# Interface mutations in a nanobody against a 1,4-alpha-glucan-branching protein

The target is a 1,4-alpha-glucan-branching protein from Enterobacterales, possibly a single domain of it.

Target sequence: MSDRIDRDVINALIAGHFADPFSVLGMHKTTAGLEVRALLPDATDVWVIEPKTGRKLAKLECLDSRGFFSGVIPRRKNFFRYQLAVVWHGQQNLIDDPYRFGPLIQENGCLAII

The binder is a 120-residue nanobody with this starting sequence: QVQLQESGGGLVQAGGSLRLSCAASGSTSGIIFMGWYRQAPGKEREFVAGIDITGIINYADSVKGRFTISRDNDTVYLQMNSLKPEDTAVYYCAADLLTTNPGGYVEEYWGQGTQVTVSS

Folding the sequences together gives this model.
């Protein structure tokens, strides 16, 4: 069973009251594997895209109609670069996930230097 | 279930051309991507070219300008011009199938591969 996000956390994210959106949004390792979570108001479809190939790796499930999306990326174990293909008003747009660097942020809020 | 059958591989001299084909059969209505990968001995499988359901095409940098991918229904073609010895590999067809699970689940299918050998 994948990790479930608390409804109160989703409500706080949507309202702009959640203190640490990087802890929920972006790419995270969960018990179900790699999971991408996004807040994209008014989006109807959201896909995780492999940039070099353009392949759709997963379609994110809409867990809240106000635009909270989440999905597990099959067959991937390590964090990787991705884009989101987002459908707004019938138009597909390719964007970088603003939270894509979440895995590089350590507990103290500093970016890990590689 | 989707089955992929590659054809068109062979031996060719450097500077020559080959055309690969991959025919998809079975339950093909959910295919959202078809493309080509290659694997040389001792190397990891690498992306060559792909075309998605919307017609967007991507190429690996190493083949841009020399290779052309095209699609006709459930068959994808790879026209390979100006071949180099470095292009020698087993070429695999790949397809992505979108299932109807909640949130969308993408299933990956592979062909058996076709050998391309480019002699100097």

The starting site comprises target strand residues Trp47 and Leu57 and loop residues Thr53, Arg55, Lys56 and Arg75. Numbering is sequential along each chain and follows no antibody scheme. All structures and binding effects are computed rather than measured.

Target Arg55 forms salt bridges with Asp96 and Glu108 of the binder's CDR3 loop, hydrogen-bonds to framework Tyr37 and lies against CDR1 Phe33. Binder Phe47 and Asn58 meet target Thr53, while binder Ile32, Leu98 and Val106 rest on target Lys56, Trp47 and Leu57, respectively. Each step mutates the best design so far.

## Step 1: Phe33→Asp, Leu98→His, Gly103→Met

In this binder, Phe33→Asp, Leu98→His and Gly103→Met sharply reduce predicted binding. Phe33 and Leu98 originally cover target Arg55 and Trp47, while Gly103 only grazes target Lys59, Leu60 and Glu61. The variant has no reliable bound arrangement, possibly because two hydrophobic contact residues become polar. The starting design is kept.

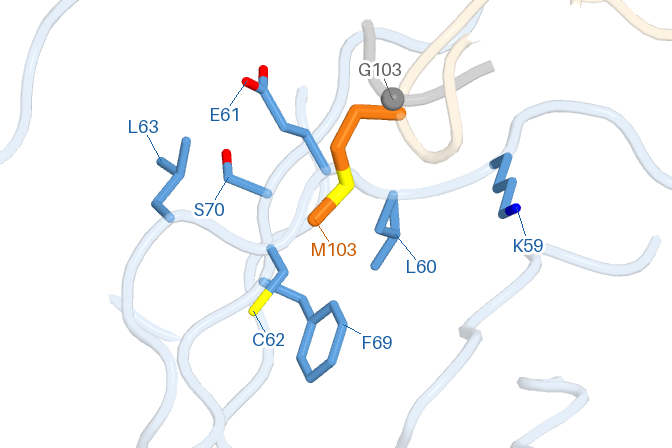
Gly103→Met laid onto the earlier pose near target Lys59, Leu60 and Glu61, with the old residue gray, the new one orange and target residues blue. In every panel, a dashed line is a polar contact in that particular model; some don't hold up in repeat predictions, and the text doesn't count them.

## Step 2: Leu98→Lys, Gly103→Asp, Gly104→Ser

The Leu98→Lys, Gly103→Asp and Gly104→Ser substitutions greatly reduce modelled affinity for the target and are discarded. No dependable complex emerges. Lysine puts a charge where leucine meets target Trp47, and replacing both glycines near target Lys59 may restrict CDR3, but these effects cannot be separated.

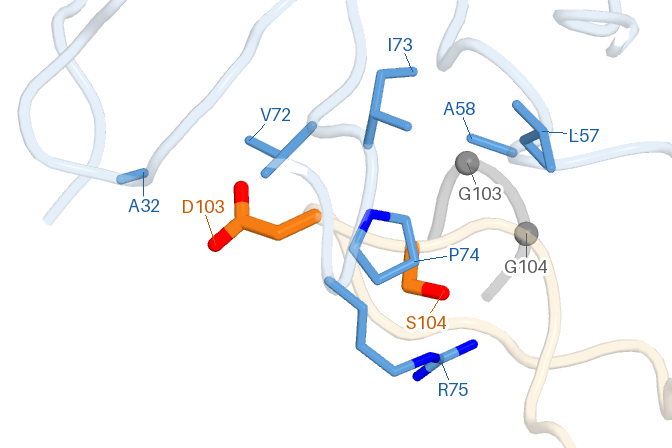
Gly103→Asp and Gly104→Ser laid onto the earlier pose, with target Leu57, Ala58 and Arg75.

## Step 3: Asp96→Phe, Gly103→Ser, Gly104→Lys

Together, Asp96→Phe, Gly103→Ser and Gly104→Lys seem to diminish predicted affinity severely. Phenylalanine cannot keep the salt bridge from Asp96 to target Arg55, and the new lysine may repel target Lys59. The binder's placement becomes uncertain, and the mutations are dropped.

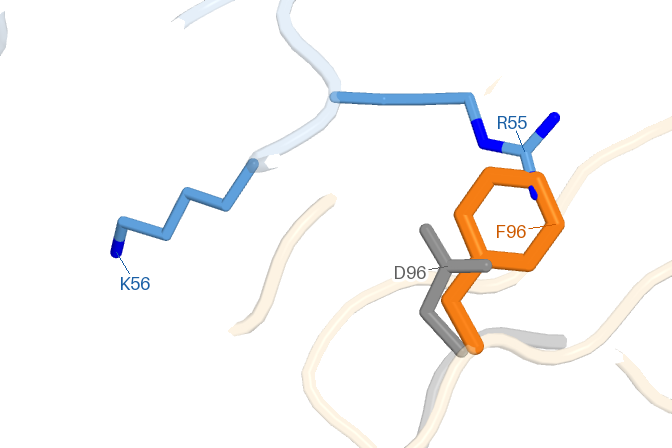
Asp96→Phe laid onto the earlier pose beside target Arg55 and Lys56.

## Step 4: Asp96→Tyr, Pro102→Asn, Gly104→Glu

In terms of predicted binding, Asp96→Tyr with Pro102→Asn and Gly104→Glu is a large setback from the best design so far. Binder Pro102 and Gly104 only brush target Glu61 and Lys59, so losing the salt bridge to target Arg55 is a plausible cause. The variant cannot be placed reliably and is set aside.

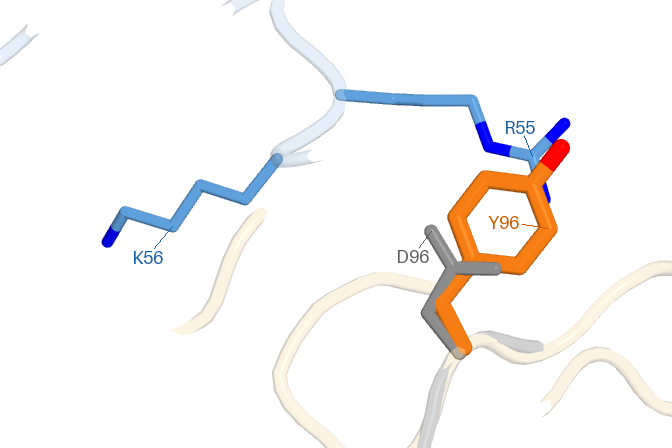
Asp96→Tyr superimposed on the earlier pose, with target Arg55 and Lys56.

## Step 5: Glu107→Asn

In this binder, Glu107→Asn does not appreciably alter predicted binding. Both side chains make only glancing contact with target Arg75, which suggests that this CDR3 charge contributes little despite lying near an arginine. Glu107 is retained.

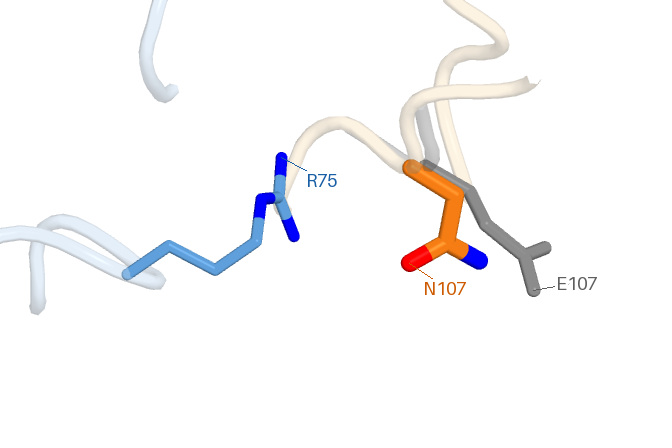
Glu107→Asn beside target Arg75.

## Step 6: Ile32→Val, Phe33→Met, Glu108→Gln

The Ile32→Val, Phe33→Met and Glu108→Gln substitutions strongly reduce computed affinity and are not kept. Each looks conservative, yet they shorten the side chain against target Lys56 and remove both a ring and a negative charge from around target Arg55. Their combined cost may explain why no convincing complex is found.

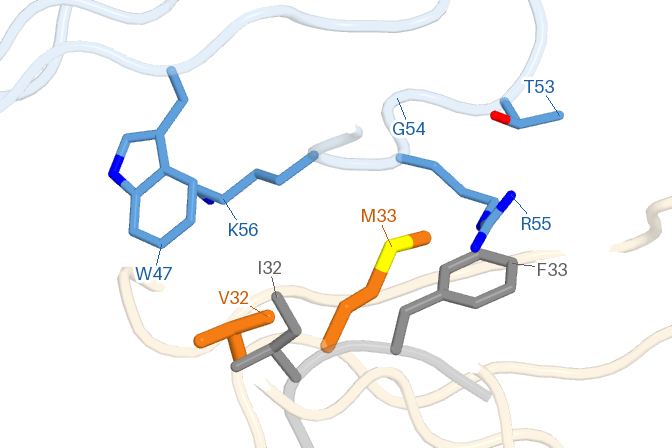
Phe33→Met and Ile32→Val with target Trp47, Thr53, Arg55 and Lys56.

## Step 7: Ile32→Val, Phe33→His, Gly104→Pro

Combining Ile32→Val, Phe33→His and Gly104→Pro seems to diminish modelled affinity greatly, leaving the binding geometry unresolved. Valine and histidine offer less hydrophobic surface to target Lys56 and Arg55, and proline may distort CDR3 near target Lys59. The starting design stands.

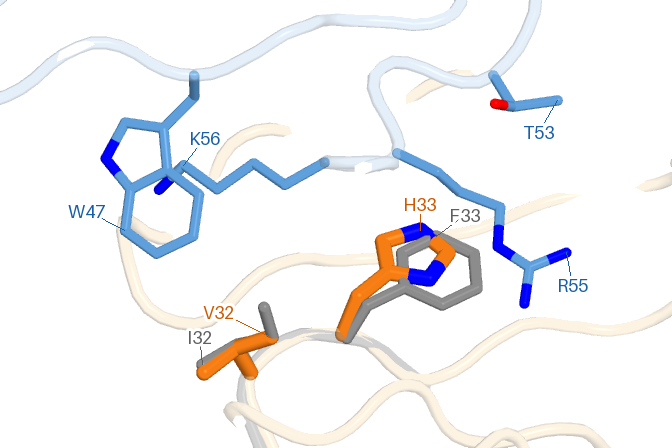
Ile32→Val and Phe33→His laid onto the earlier pose near target Arg55 and Lys56.

## Step 8: Phe33→Asp, Gly104→Tyr, Glu108→Gln

For predicted binding, Phe33→Asp with Gly104→Tyr and Glu108→Gln is a step backward, and the set is rejected. Target Arg55 loses its phenylalanine neighbour and one salt-bridge partner, while tyrosine adds bulk near target Lys59. The new aspartate apparently does not compensate, although the complex is too uncertain to assign contacts.

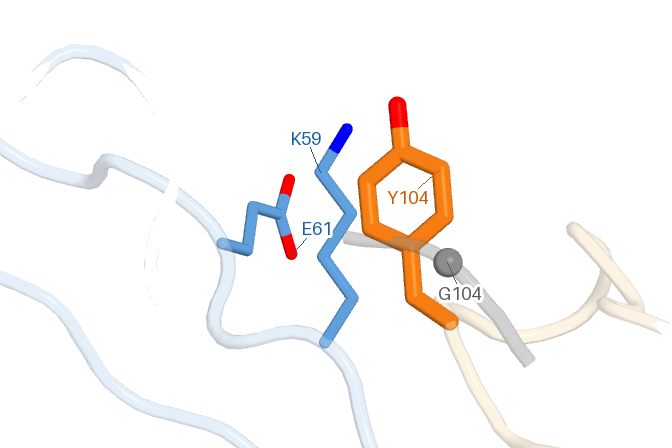
Gly104→Tyr with target Lys59 and Glu61.

## Step 9: Gly103→Asn

In this binder, Gly103→Asn boosts predicted binding and is carried forward. Glycine skims target Lys59, Leu60 and Glu61, whereas asparagine has no persistent target contact. However, neighbouring binder Gly104 gains a backbone-to-backbone hydrogen bond with target Lys59. The benefit may therefore be indirect, arising from a loop shape that suits the target strand.

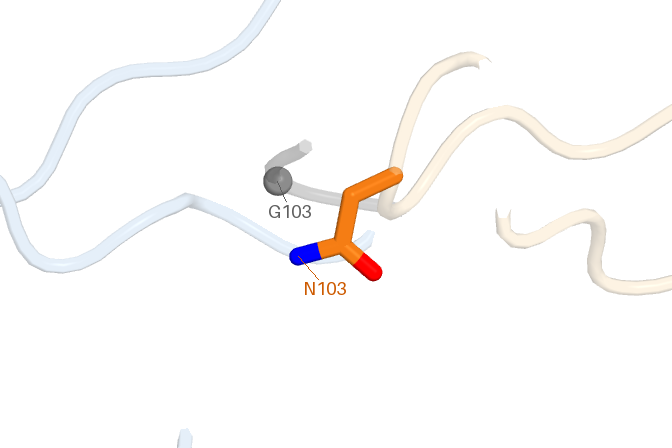
Gly103→Asn, with the old binder laid onto the new pose and no target residue close enough to draw.

## Step 10: Ile32→Asp, Phe33→Glu, Glu107→Tyr

The Ile32→Asp, Phe33→Glu and Glu107→Tyr substitutions greatly reduce expected affinity and are discarded. Acids might seem suited to target Lys56 and Arg55, but no trustworthy complex results. Glu107 hardly reaches target Arg75, so the likelier cost lies in CDR1, where charges replace hydrophobic residues, including the ring against Arg55.

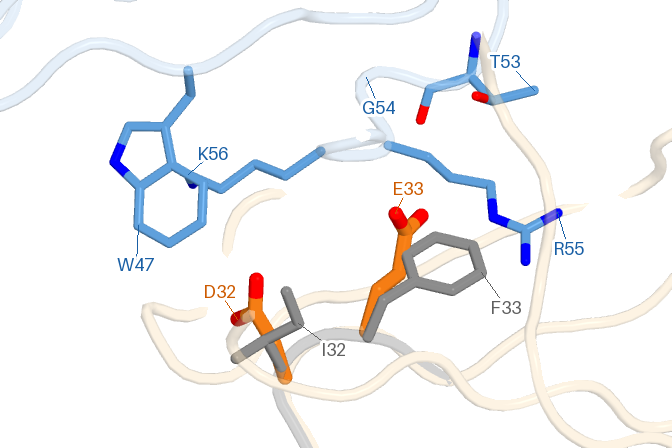
Phe33→Glu and Ile32→Asp laid onto the earlier pose near target Trp47, Arg55 and Lys56.

## Step 11: Phe33→Leu, Leu98→Gly, Val106→Asn

Together, Phe33→Leu, Leu98→Gly and Val106→Asn seem to diminish predicted affinity sharply. They remove the ring at target Arg55, the side chain at target Trp47 and the nonpolar partner of target Leu57. Lost packing could explain the poorly defined complex, and none is adopted.

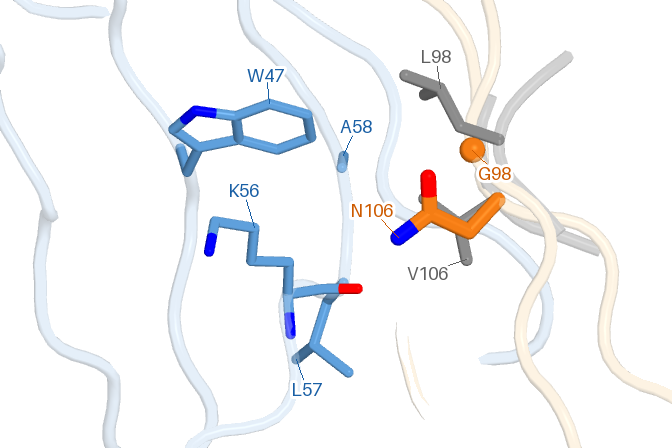
Val106→Asn and Leu98→Gly superimposed on the earlier pose, with target Trp47 and Leu57.

## Step 12: Phe33→Trp

In terms of modelled binding, Phe33→Trp is an improvement over the best design so far and is kept. Tryptophan still lies against target Arg55 and adds a hydrogen bond to the backbone of target Thr53. Its indole offers both a broad aromatic face and an NH donor, which apparently outweigh the loss of packing between binder Tyr37 and Arg55.

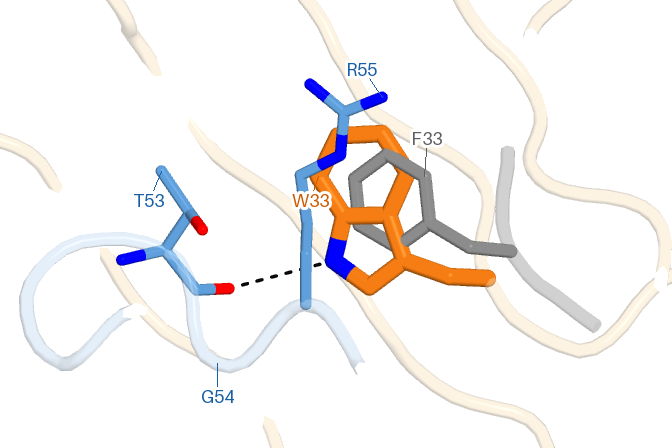
Phe33→Trp with target Thr53, Gly54 and Arg55.

## Step 13: Gly104→Glu, Val106→Asp, Glu108→Trp

In this binder, Gly104→Glu, Val106→Asp and Glu108→Trp severely reduce computed binding and are dropped. The original residues supply, respectively, the backbone bond to target Lys59, nonpolar contact with target Leu57 and a salt bridge to target Arg55. The variant has no settled placement, suggesting that acids elsewhere in CDR3 cannot offset these disturbances.

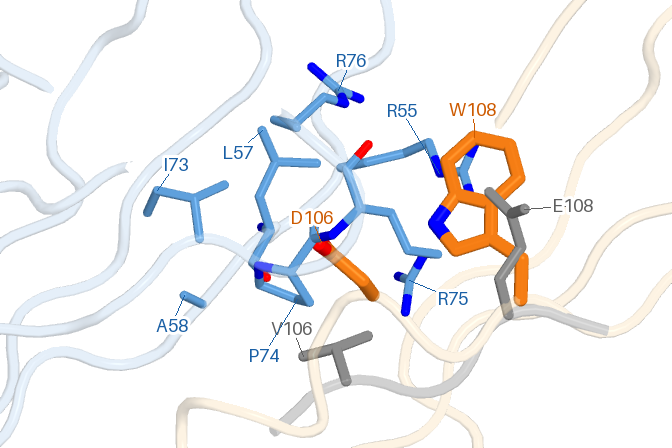
Val106→Asp and Glu108→Trp laid onto the earlier pose near target Arg55, Leu57 and Arg75.

## Step 14: Leu98→Met

The Leu98→Met substitution is roughly neutral with respect to predicted affinity. Leucine sits against target Trp47, whereas methionine only brushes it. The position seems to tolerate a looser hydrophobic contact, but Leu98 stays.

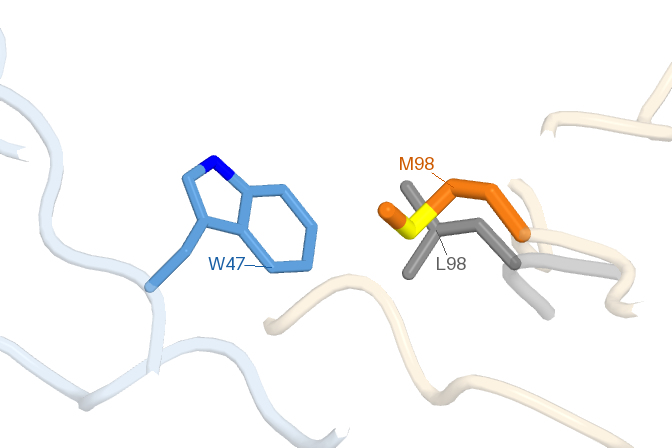
Leu98→Met beside target Trp47.

## Step 15: Asp96→Tyr, Gly104→Arg, Glu108→Val

Combining Asp96→Tyr, Gly104→Arg and Glu108→Val seems to diminish modelled affinity drastically. Both acids that pair with target Arg55 disappear, and a positive charge arrives beside target Lys59. Poor charge complementarity probably explains the lack of a credible complex, and the set is rejected.

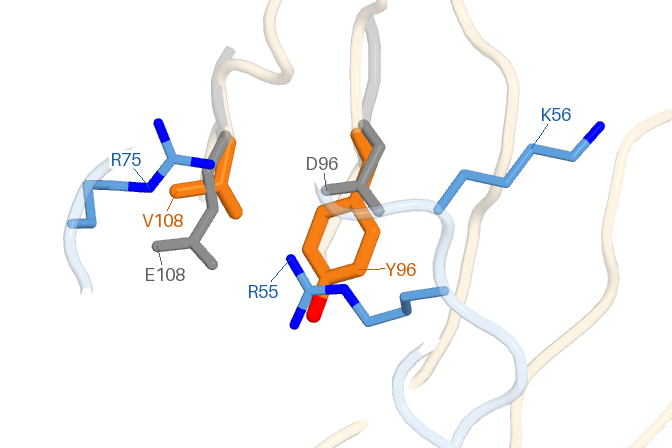
Glu108→Val and Asp96→Tyr laid onto the earlier pose, with target Arg55, Lys56 and Arg75.

## Step 16: Asn58→His, Leu98→Tyr, Thr100→Ser

For predicted binding, Asn58→His with Leu98→Tyr and Thr100→Ser improves on the best design so far, and all three are carried forward. In CDR2, His58 spreads across target Lys52, Thr53 and Gly54, where asparagine meets only Thr53. Binder Tyr98 keeps the contact with target Trp47 and also reaches Lys59. Neither threonine nor serine at position 100 engages the target consistently. The broader coverage by two rings plausibly helps, although no mutation is tested alone.

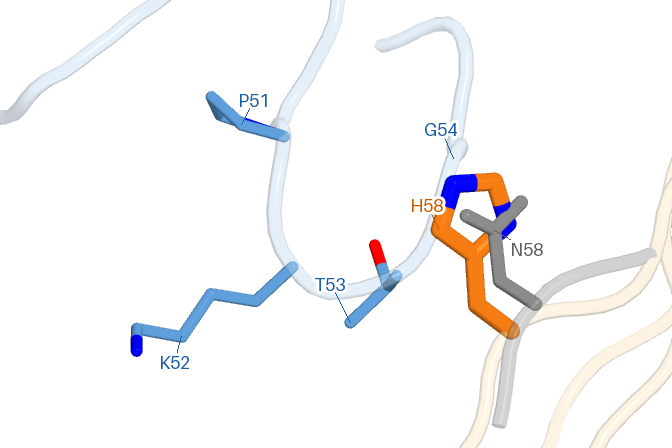
Asn58→His with target Pro51, Lys52, Thr53 and Gly54.

## Step 17: Thr54→Tyr, Ile56→Thr, Asn103→Gly

In this binder, Thr54→Tyr, Ile56→Thr and Asn103→Gly boost predicted binding and are kept. CDR2 positions 54 and 56 previously have no lasting target contact. Now Tyr54 rests on target Val87 and Gln92, while Thr56 hydrogen-bonds to Gln92 and meets target Leu94. Binder Asp52 gains a salt bridge with target Lys56 and a hydrogen bond to Gln92, and binder Ile32 settles against target Trp47.

Position 103 returns to glycine and gives up a faint contact with target Lys59, while binder Val106 loses its contacts with target Leu57 and Arg75. The interface appears to shift toward CDR2, but the individual contributions are unresolved.

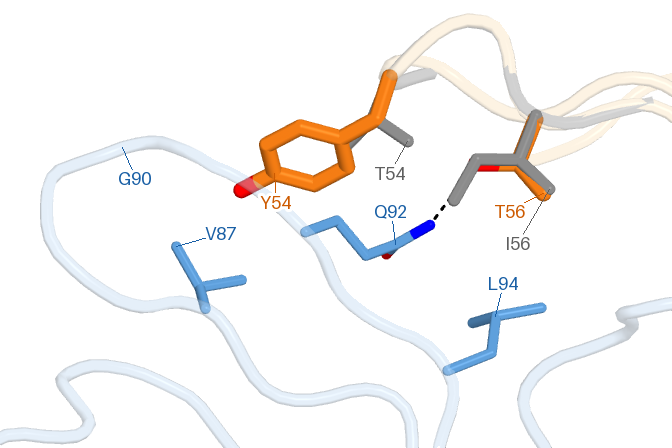
Thr54→Tyr and Ile56→Thr near target Val87, Gln92 and Leu94, with the old binder laid onto the new pose.

## Step 18: Tyr54→Leu

The Tyr54→Leu substitution reduces predicted affinity for the target, so tyrosine is retained. Leucine does not maintain the contacts with target Val87 and Gln92. Binder Asp52 also loses its bonds to target Lys56 and Gln92, and binder Thr56 loses its hydrogen bond to Gln92. This single change suggests that tyrosine holds the surrounding polar network in place.

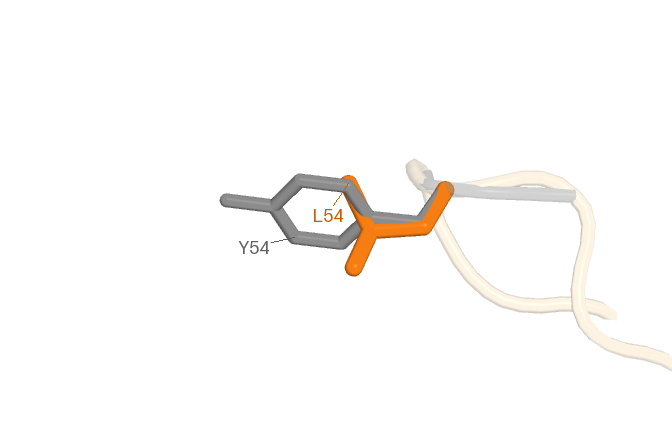
Tyr54→Leu, with the old binder laid onto the new pose and no target residue near enough to show.

## The final design

The best design overall comes from step 17 and is predicted to bind far better than the start, with a well-defined modelled interface. It carries Phe33→Trp, Thr54→Tyr, Ile56→Thr, Asn58→His, Leu98→Tyr and Thr100→Ser.

Final sequence: QVQLQESGGGLVQAGGSLRLSCAASGSTSGIIWMGWYRQAPGKEREFVAGIDIYGTIHYADSVKGRFTISRDNDTVYLQMNSLKPEDTAVYYCAADLYTSNPGGYVEEYWGQGTQVTVSS

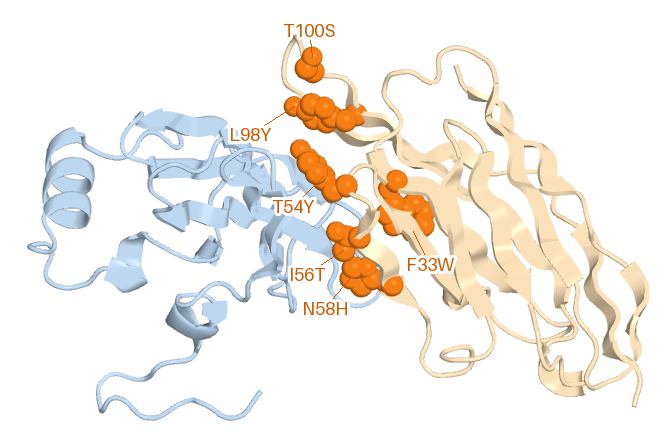
The final complex, with the target pale blue, the binder pale orange and side chains that differ from the start as orange spheres.

## What this target wants from a binder

The predictions favor surrounding target Arg55 with both acids and aromatic rings. Binder Asp96 and Glu108 supply salt bridges, Tyr37 supplies a hydrogen bond, and Trp33 covers the arginine while bonding to the backbone of target Thr53. Binder Phe47 and His58 cover the adjoining stretch of this loop, with His58 also bonding to the backbone of target Pro51.

On the strands, the models favor tyrosine over leucine at binder position 54, against target Val87 and Gln92. Short polar side chains at positions 52 and 56 bond to Gln92, and the acid at 52 also pairs with target Lys56. Target Trp47 suits hydrophobic or aromatic partners at binder positions 32 and 98.

The predictions argue against removing either acid that pairs with Arg55, or placing smaller or acidic residues at position 33, although these changes occur only in combinations. Every replacement of binder Gly104 also belongs to a set with weaker predicted binding, so glycine is the cautious choice there. Binder positions 100, 103 and 107 make little direct contact and appear more tolerant.